The target is a polysaccharide deacetylase family protein from Segatella copri.

Target sequence: MLDVLKKHQVKASFFVIGKNITQESAKVMIRAQKEGHDIENHSLTHSPMSQLSADSIRYEVKTTSSLVKKYVGKSPVFFRPPYINVNQTMYDNICLGFICGEGCEDWIS

Starting binder sequence: DREFRRFLARLLREARREARRLRPPHLTAIVFYQRGGRRRIVDIFVEGDTVRPAPASLRSLRRLSGDPAIARALARRFQ

All structures and binding outcomes described here were computed, not measured.

The first mutant put tyrosine in place of the binder's Phe32, a strand residue that paired backbones with the target's Lys11 and touched Ala12, and threonine in place of Ser65, which grazed the target's Phe98. It was about as good a predicted binder as the start. Tyr32 added a hydrogen bond to the target's Ser13, and Thr65 one to Phe98's backbone, perhaps merely replacing bonds to water.

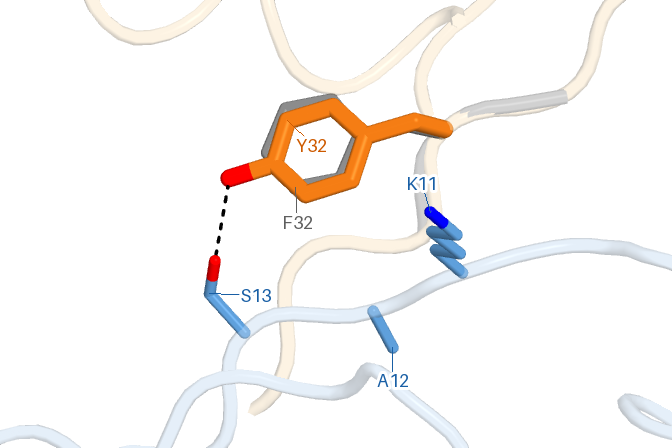
Tyrosine (new, orange) in place of Phe32 (old, gray), with target Lys11, Ala12 and Ser13 (blue). These views use one predicted model apiece and draw its polar contacts as dashes; a bond that most other predictions lack is treated as absent in the text.

Next came tyrosine in place of Phe7, a helix residue lying against the target's Val4, His8 and Val10, and isoleucine in place of both Leu61, which lacked steady contact, and Leu64, which brushed Cys100. This was a poorer predicted binder. The binder shifted, and although the isoleucines reached the target's Ile99, Cys100 and Cys104, Tyr7 kept only His8. Its hydroxyl may have suited the greasy valine patch badly.

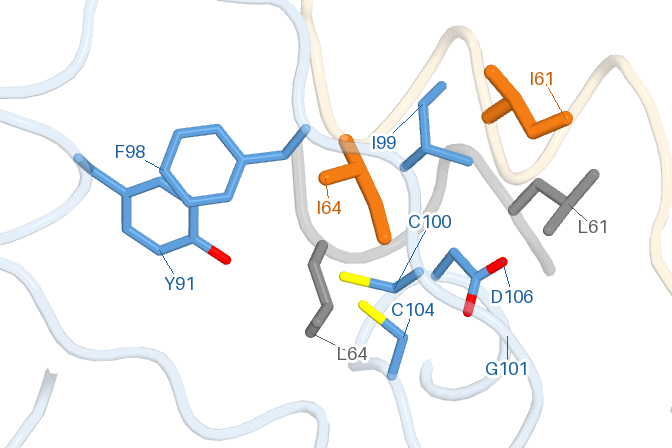
Isoleucine in place of Leu61 and Leu64, with target Ile99, Cys100 and Cys104.

Tyrosine in place of Phe32 was then combined with proline in place of Arg52, a strand residue without steady contact, and asparagine in place of Leu74, which rested on the target's Phe78. The result was a far poorer predicted binder, with no reliable placement. Since Tyr32 had been tolerated, the likelier causes were proline disrupting a strand or asparagine removing a hydrophobic contact.

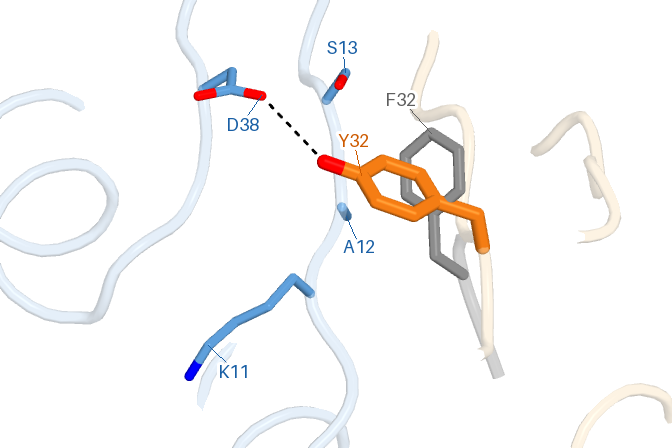
Tyrosine in place of Phe32, with target Lys11, Ala12, Ser13 and Asp38.

Another mutant paired tyrosine in place of Phe32 with threonine in place of Ile70, which touched the target's Phe78 and Gly97. Predicted binding was essentially unchanged. Tyr32 again bonded to Ser13, while Thr70 kept only Phe78, suggesting that a smaller branched residue sufficed.

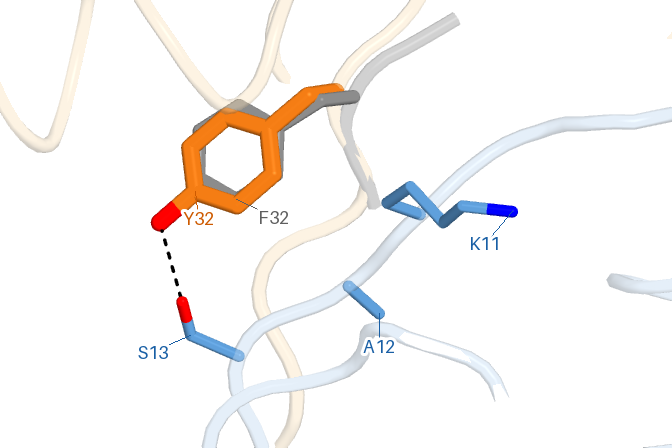
Tyrosine in place of Phe32, with target Lys11, Ala12 and Ser13.

Glycine in place of Val31, which met the target's Leu5, came with tryptophan in place of neighboring Phe32 and tyrosine in place of Arg77, which formed salt bridges with the target's Asp38 and Glu40. This mutant was a much poorer predicted binder and could not be placed confidently. A looser strand, a bulkier ring or the lost positive charge could each have been responsible.

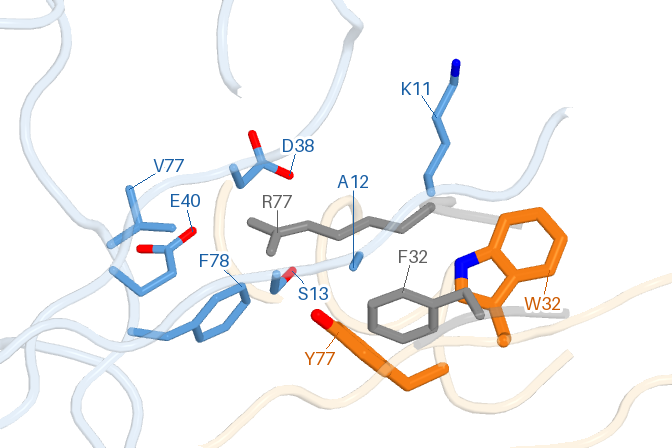
Tyrosine in place of Arg77 and tryptophan in place of Phe32, overlaid on the earlier pose, with target Ser13, Asp38 and Glu40.

The following mutant had aspartate in place of Glu14, which touched the target's Val4, glutamate in place of Val31, beside Leu5, and asparagine in place of Arg63, which skimmed Gly101 and Glu102. It was a far poorer predicted binder, without a dependable pose. Burying a charge against the target's leucine was one plausible cause.

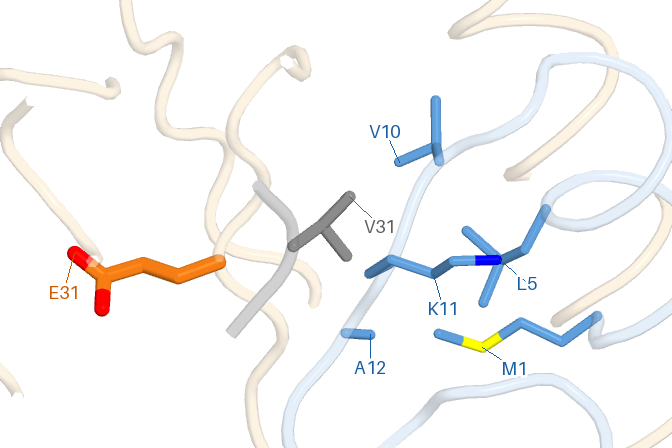
Glutamate in place of Val31, overlaid on the earlier pose, with target Met1, Leu5 and Val10.

Aspartate in place of Phe45, which just reached the target's Arg80, accompanied valine in place of Ile70, beside Phe78 and Gly97. The mutant was a comparable predicted binder, so the starting design remained the best so far. Val70 preserved both neighbors, while Asp45 formed no steady contact despite the arginine's opposite charge.

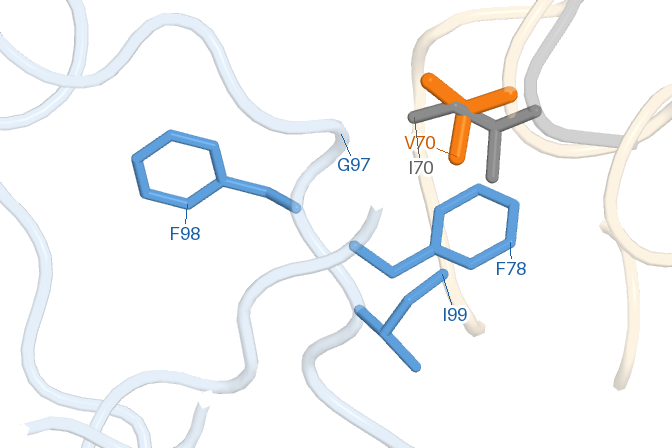
Valine in place of Ile70, with target Phe78 and Gly97.

Isoleucine in place of His26, a strand residue against the target's Ile17, joined tyrosine in place of Phe32 and valine in place of Ala75, which had no lasting contact. This was a far better predicted binder, and all three substitutions were carried forward. Ile26 touched the target's Ile17 and His46, Tyr32 bonded to Ser13, and Val75 stayed clear of the target. Isoleucine is hydrophobic and favors strands, making it a plausible contributor, though its effect was not isolated.

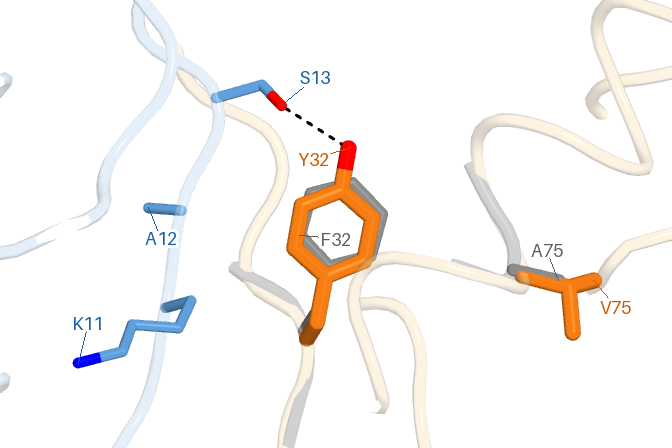
Tyrosine in place of Phe32 and valine in place of Ala75, with target Lys11, Ala12 and Ser13.

That design received glutamate in place of Arg10, which touched the target's Val4 near the like-charged Lys7, arginine in place of Gln34, which lacked steady contact, and threonine in place of Ser65, at the edge of Phe98. A poorer predicted binder resulted. Glu10 formed a salt bridge with Lys7 and Thr65 met the target's Tyr91, but the binder shifted and lost contacts with Met1 and Asn20, which may have outweighed the gains.

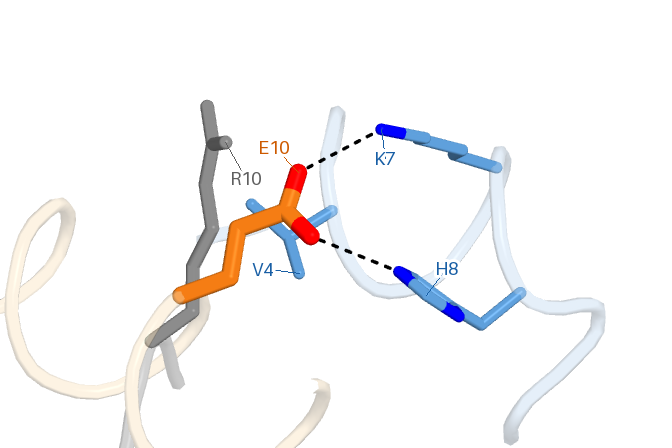
Glutamate in place of Arg10, with target Val4, Lys7 and His8.

The next substitutions were phenylalanine in place of Ala29, which touched the target's Phe14, proline in place of Gly66, a loop residue without steady contact, and threonine in place of Ile70, beside Phe78 and Gly97. This better predicted binder became the best design so far. In a shifted pose, Phe29 spanned the target's Met1 and Phe14, Pro66 lay against Tyr91 and Phe98, and Thr70 added Ile99. Broader hydrophobic coverage and a stiffer loop may both have helped.

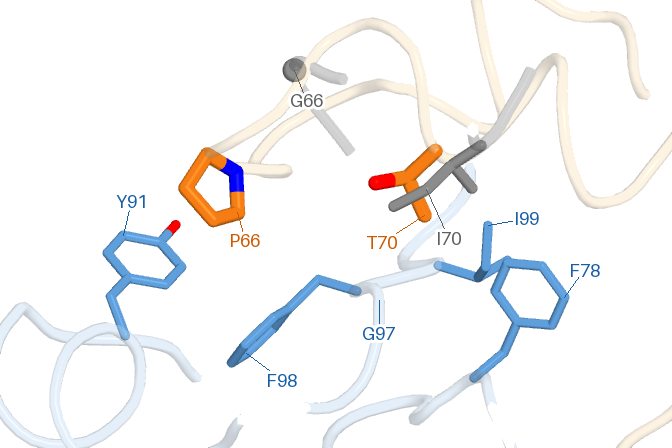
Threonine in place of Ile70 and proline in place of Gly66, with target Phe78, Tyr91, Phe98 and Ile99.

Glycine in place of Ile26, phenylalanine in place of Tyr32 and asparagine in place of Pro66 then altered the residues facing the target's Ile17 and His46, Ser13, and Tyr91 and Phe98, respectively. The mutant was a poorer predicted binder. Gly26 scarcely reached Ile17, Phe32 lacked the bond to Ser13, and Asn66 held no steady contact. Reduced packing and greater flexibility probably contributed.

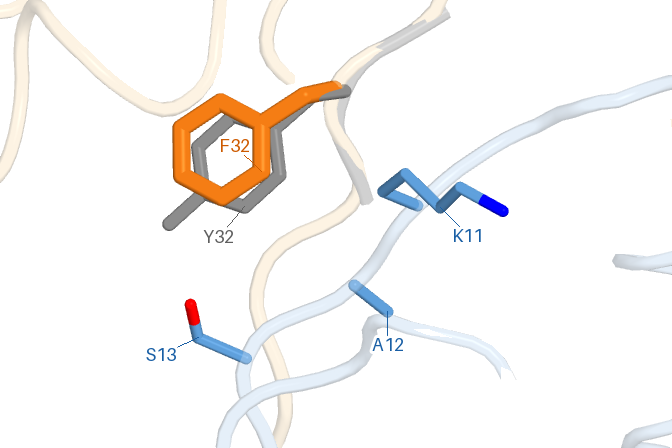
Phenylalanine in place of Tyr32, with target Lys11, Ala12 and Ser13.

A further mutant carried glutamate in place of Arg10, near the target's Lys7, tyrosine in place of Ile26, against Ile17 and His46, and valine in place of Tyr32, against Ala12 and Ser13. As a predicted binder it roughly matched the best design so far, which was retained. Glu10 again paired with Lys7, Tyr26 lay instead on the target's Met1, Phe14 and Val16, and Val32 kept only the backbone pairing with Lys11. The bond to Ser13 thus seemed dispensable, at least in this combination.

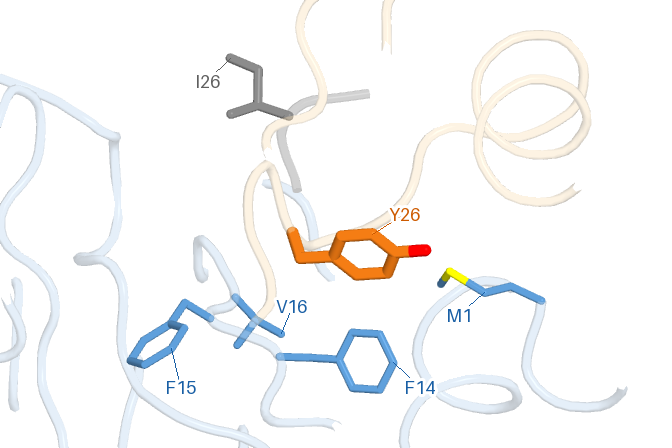
Tyrosine in place of Ile26, with the old binder overlaid on the new pose and target Met1, Phe14 and Val16.

Leucine in place of Phe7, which covered the target's Val4, Leu5, His8 and Val10, came with serine in place of Phe45, against Arg80 and Gly103, and valine in place of Pro66, against Tyr91 and Phe98. This was a much poorer predicted binder. As the pose shifted, Leu7 kept only His8 and Val10, Ser45 lost steady contact, and Val66 kept only Phe98. Thinner packing at several sites was the likely cost.

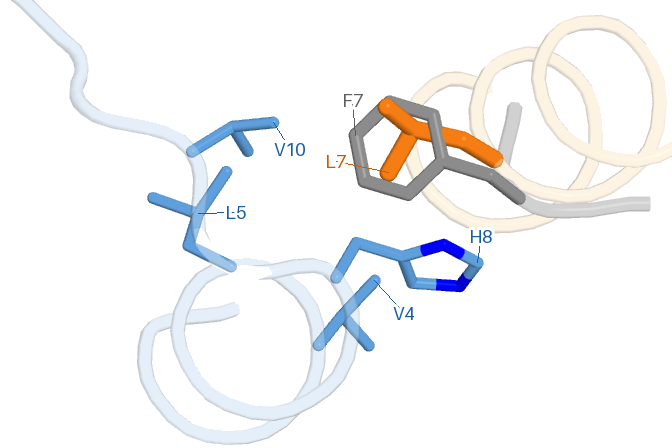
Leucine in place of Phe7, with target Val4, Leu5, His8 and Val10.

Then came glutamine in place of Val31, by now only brushing the target's Val10, Lys11 and Ala12, aspartate in place of Tyr32, paired with Lys11, and arginine in place of Val46, which lacked steady contact. It proved a far poorer predicted binder, with no trustworthy placement. Exchanging strand-favoring residues for polar ones may have destabilized the binder's sheet.

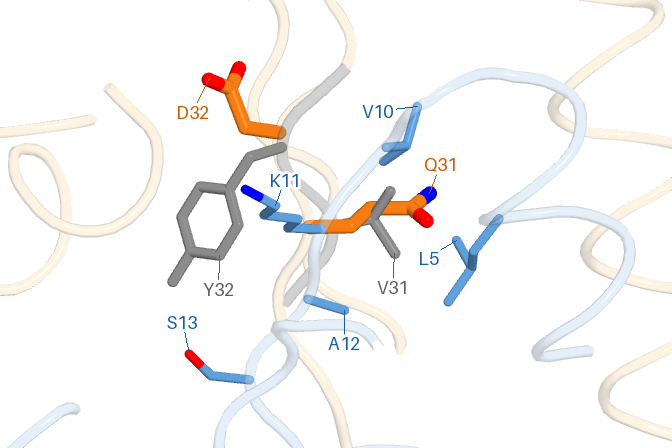
Aspartate in place of Tyr32 and glutamine in place of Val31, with target Val10, Lys11, Ala12 and Ser13.

Leucine in place of Pro24, a loop residue whose backbone bonded to the target's Asn20, was combined with arginine in place of Ala71, which grazed Ile99. The mutant was a better predicted binder, and both substitutions were kept. Their own contacts did not explain this: Leu24 only skimmed Asn20 and Ser25, and Arg71 touched nothing steadily. Removing proline may have let the loop resettle, since the binder's Leu22 now reached the target's Ser25 and Val28, and its Leu27 reached Met1.

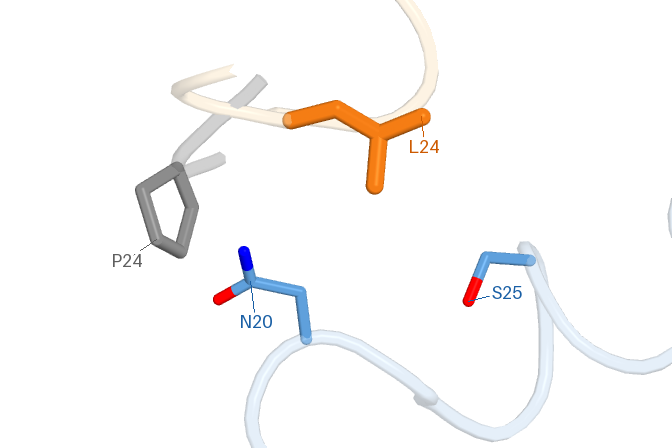
Leucine in place of Pro24, with the old binder overlaid on the new pose and target Asn20 and Ser25.

Lysine in place of Arg23, which had no steady contact, accompanied proline in place of Thr28, hydrogen-bonded to the target's Phe15 backbone and Arg80, and leucine in place of Phe29, against Met1 and Phe14. This was a poorer predicted binder. Leu29 kept both neighbors and Pro28 kept a backbone bond to Phe15, but the bond to Arg80 disappeared, as did the binder's Leu22 contacts with Ser25 and Val28. Proline, lacking both a hydroxyl and an amide hydrogen, may have suited this strand poorly.

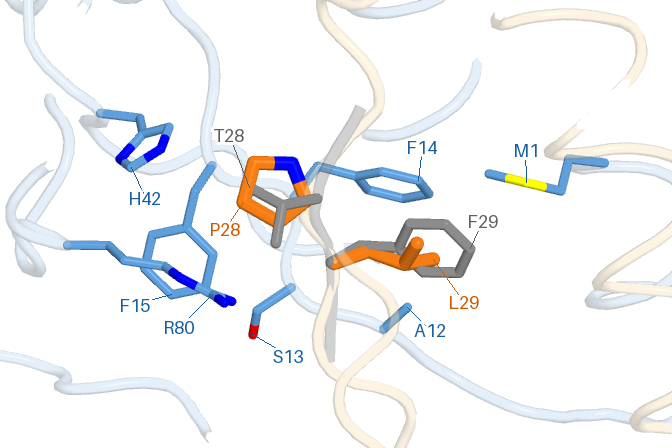
Proline in place of Thr28 and leucine in place of Phe29, with target Met1, Phe14, Phe15 and Arg80.

The best design overall, a far better predicted binder than the start, carried the substitutions Leu24, Ile26, Phe29, Tyr32, Pro66, Thr70, Arg71 and Val75.

Final binder sequence: DREFRRFLARLLREARREARRLRLPILTFIVYYQRGGRRRIVDIFVEGDTVRPAPASLRSLRRLSPDPATRRALVRRFQ

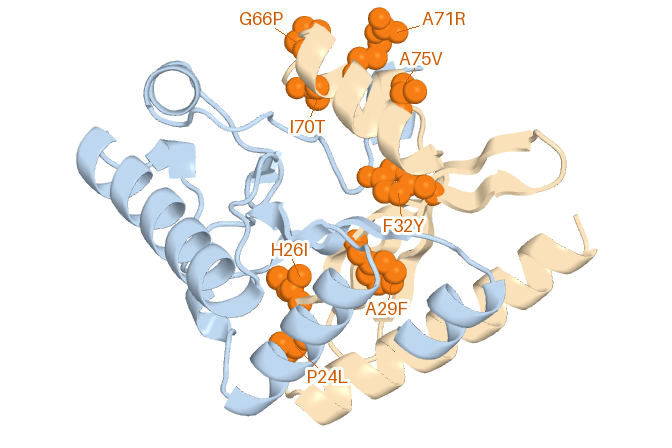
The final complex, with the target pale blue, the binder pale orange and substituted side chains as orange spheres.

The predictions favored a binder strand whose residues 28, 30 and 32 paired backbones with the target's Phe15, Ser13 and Lys11. Along it, they favored a sizable, largely nonpolar side chain at 26, threonine at 28, phenylalanine at 29, valine at 31 and an uncharged, strand-favoring residue at 32. The binder's Phe7 and Leu11 covered the target's hydrophobic patch around Val4 and Leu5, while its Leu61, Leu64 and Leu74 covered the surface including Phe78, Ile99 and Cys100. Salt bridges included binder Asp43 with target Arg80 and binder Arg77 with target Asp38. Proline at binder position 66 also appeared favorable, although its contacts did not persist in the final pose.

Because substitutions came in groups, the cautions remain inferences. The predictions disfavored replacing the binder's Phe7, Leu74 or Arg77, putting glycine or proline into its strands, and placing glutamate or glutamine at 31 or aspartate at 32. An added hydrogen bond or salt bridge did not reliably give a better predicted binder; the gains came with new hydrophobic contacts around an intact strand pairing.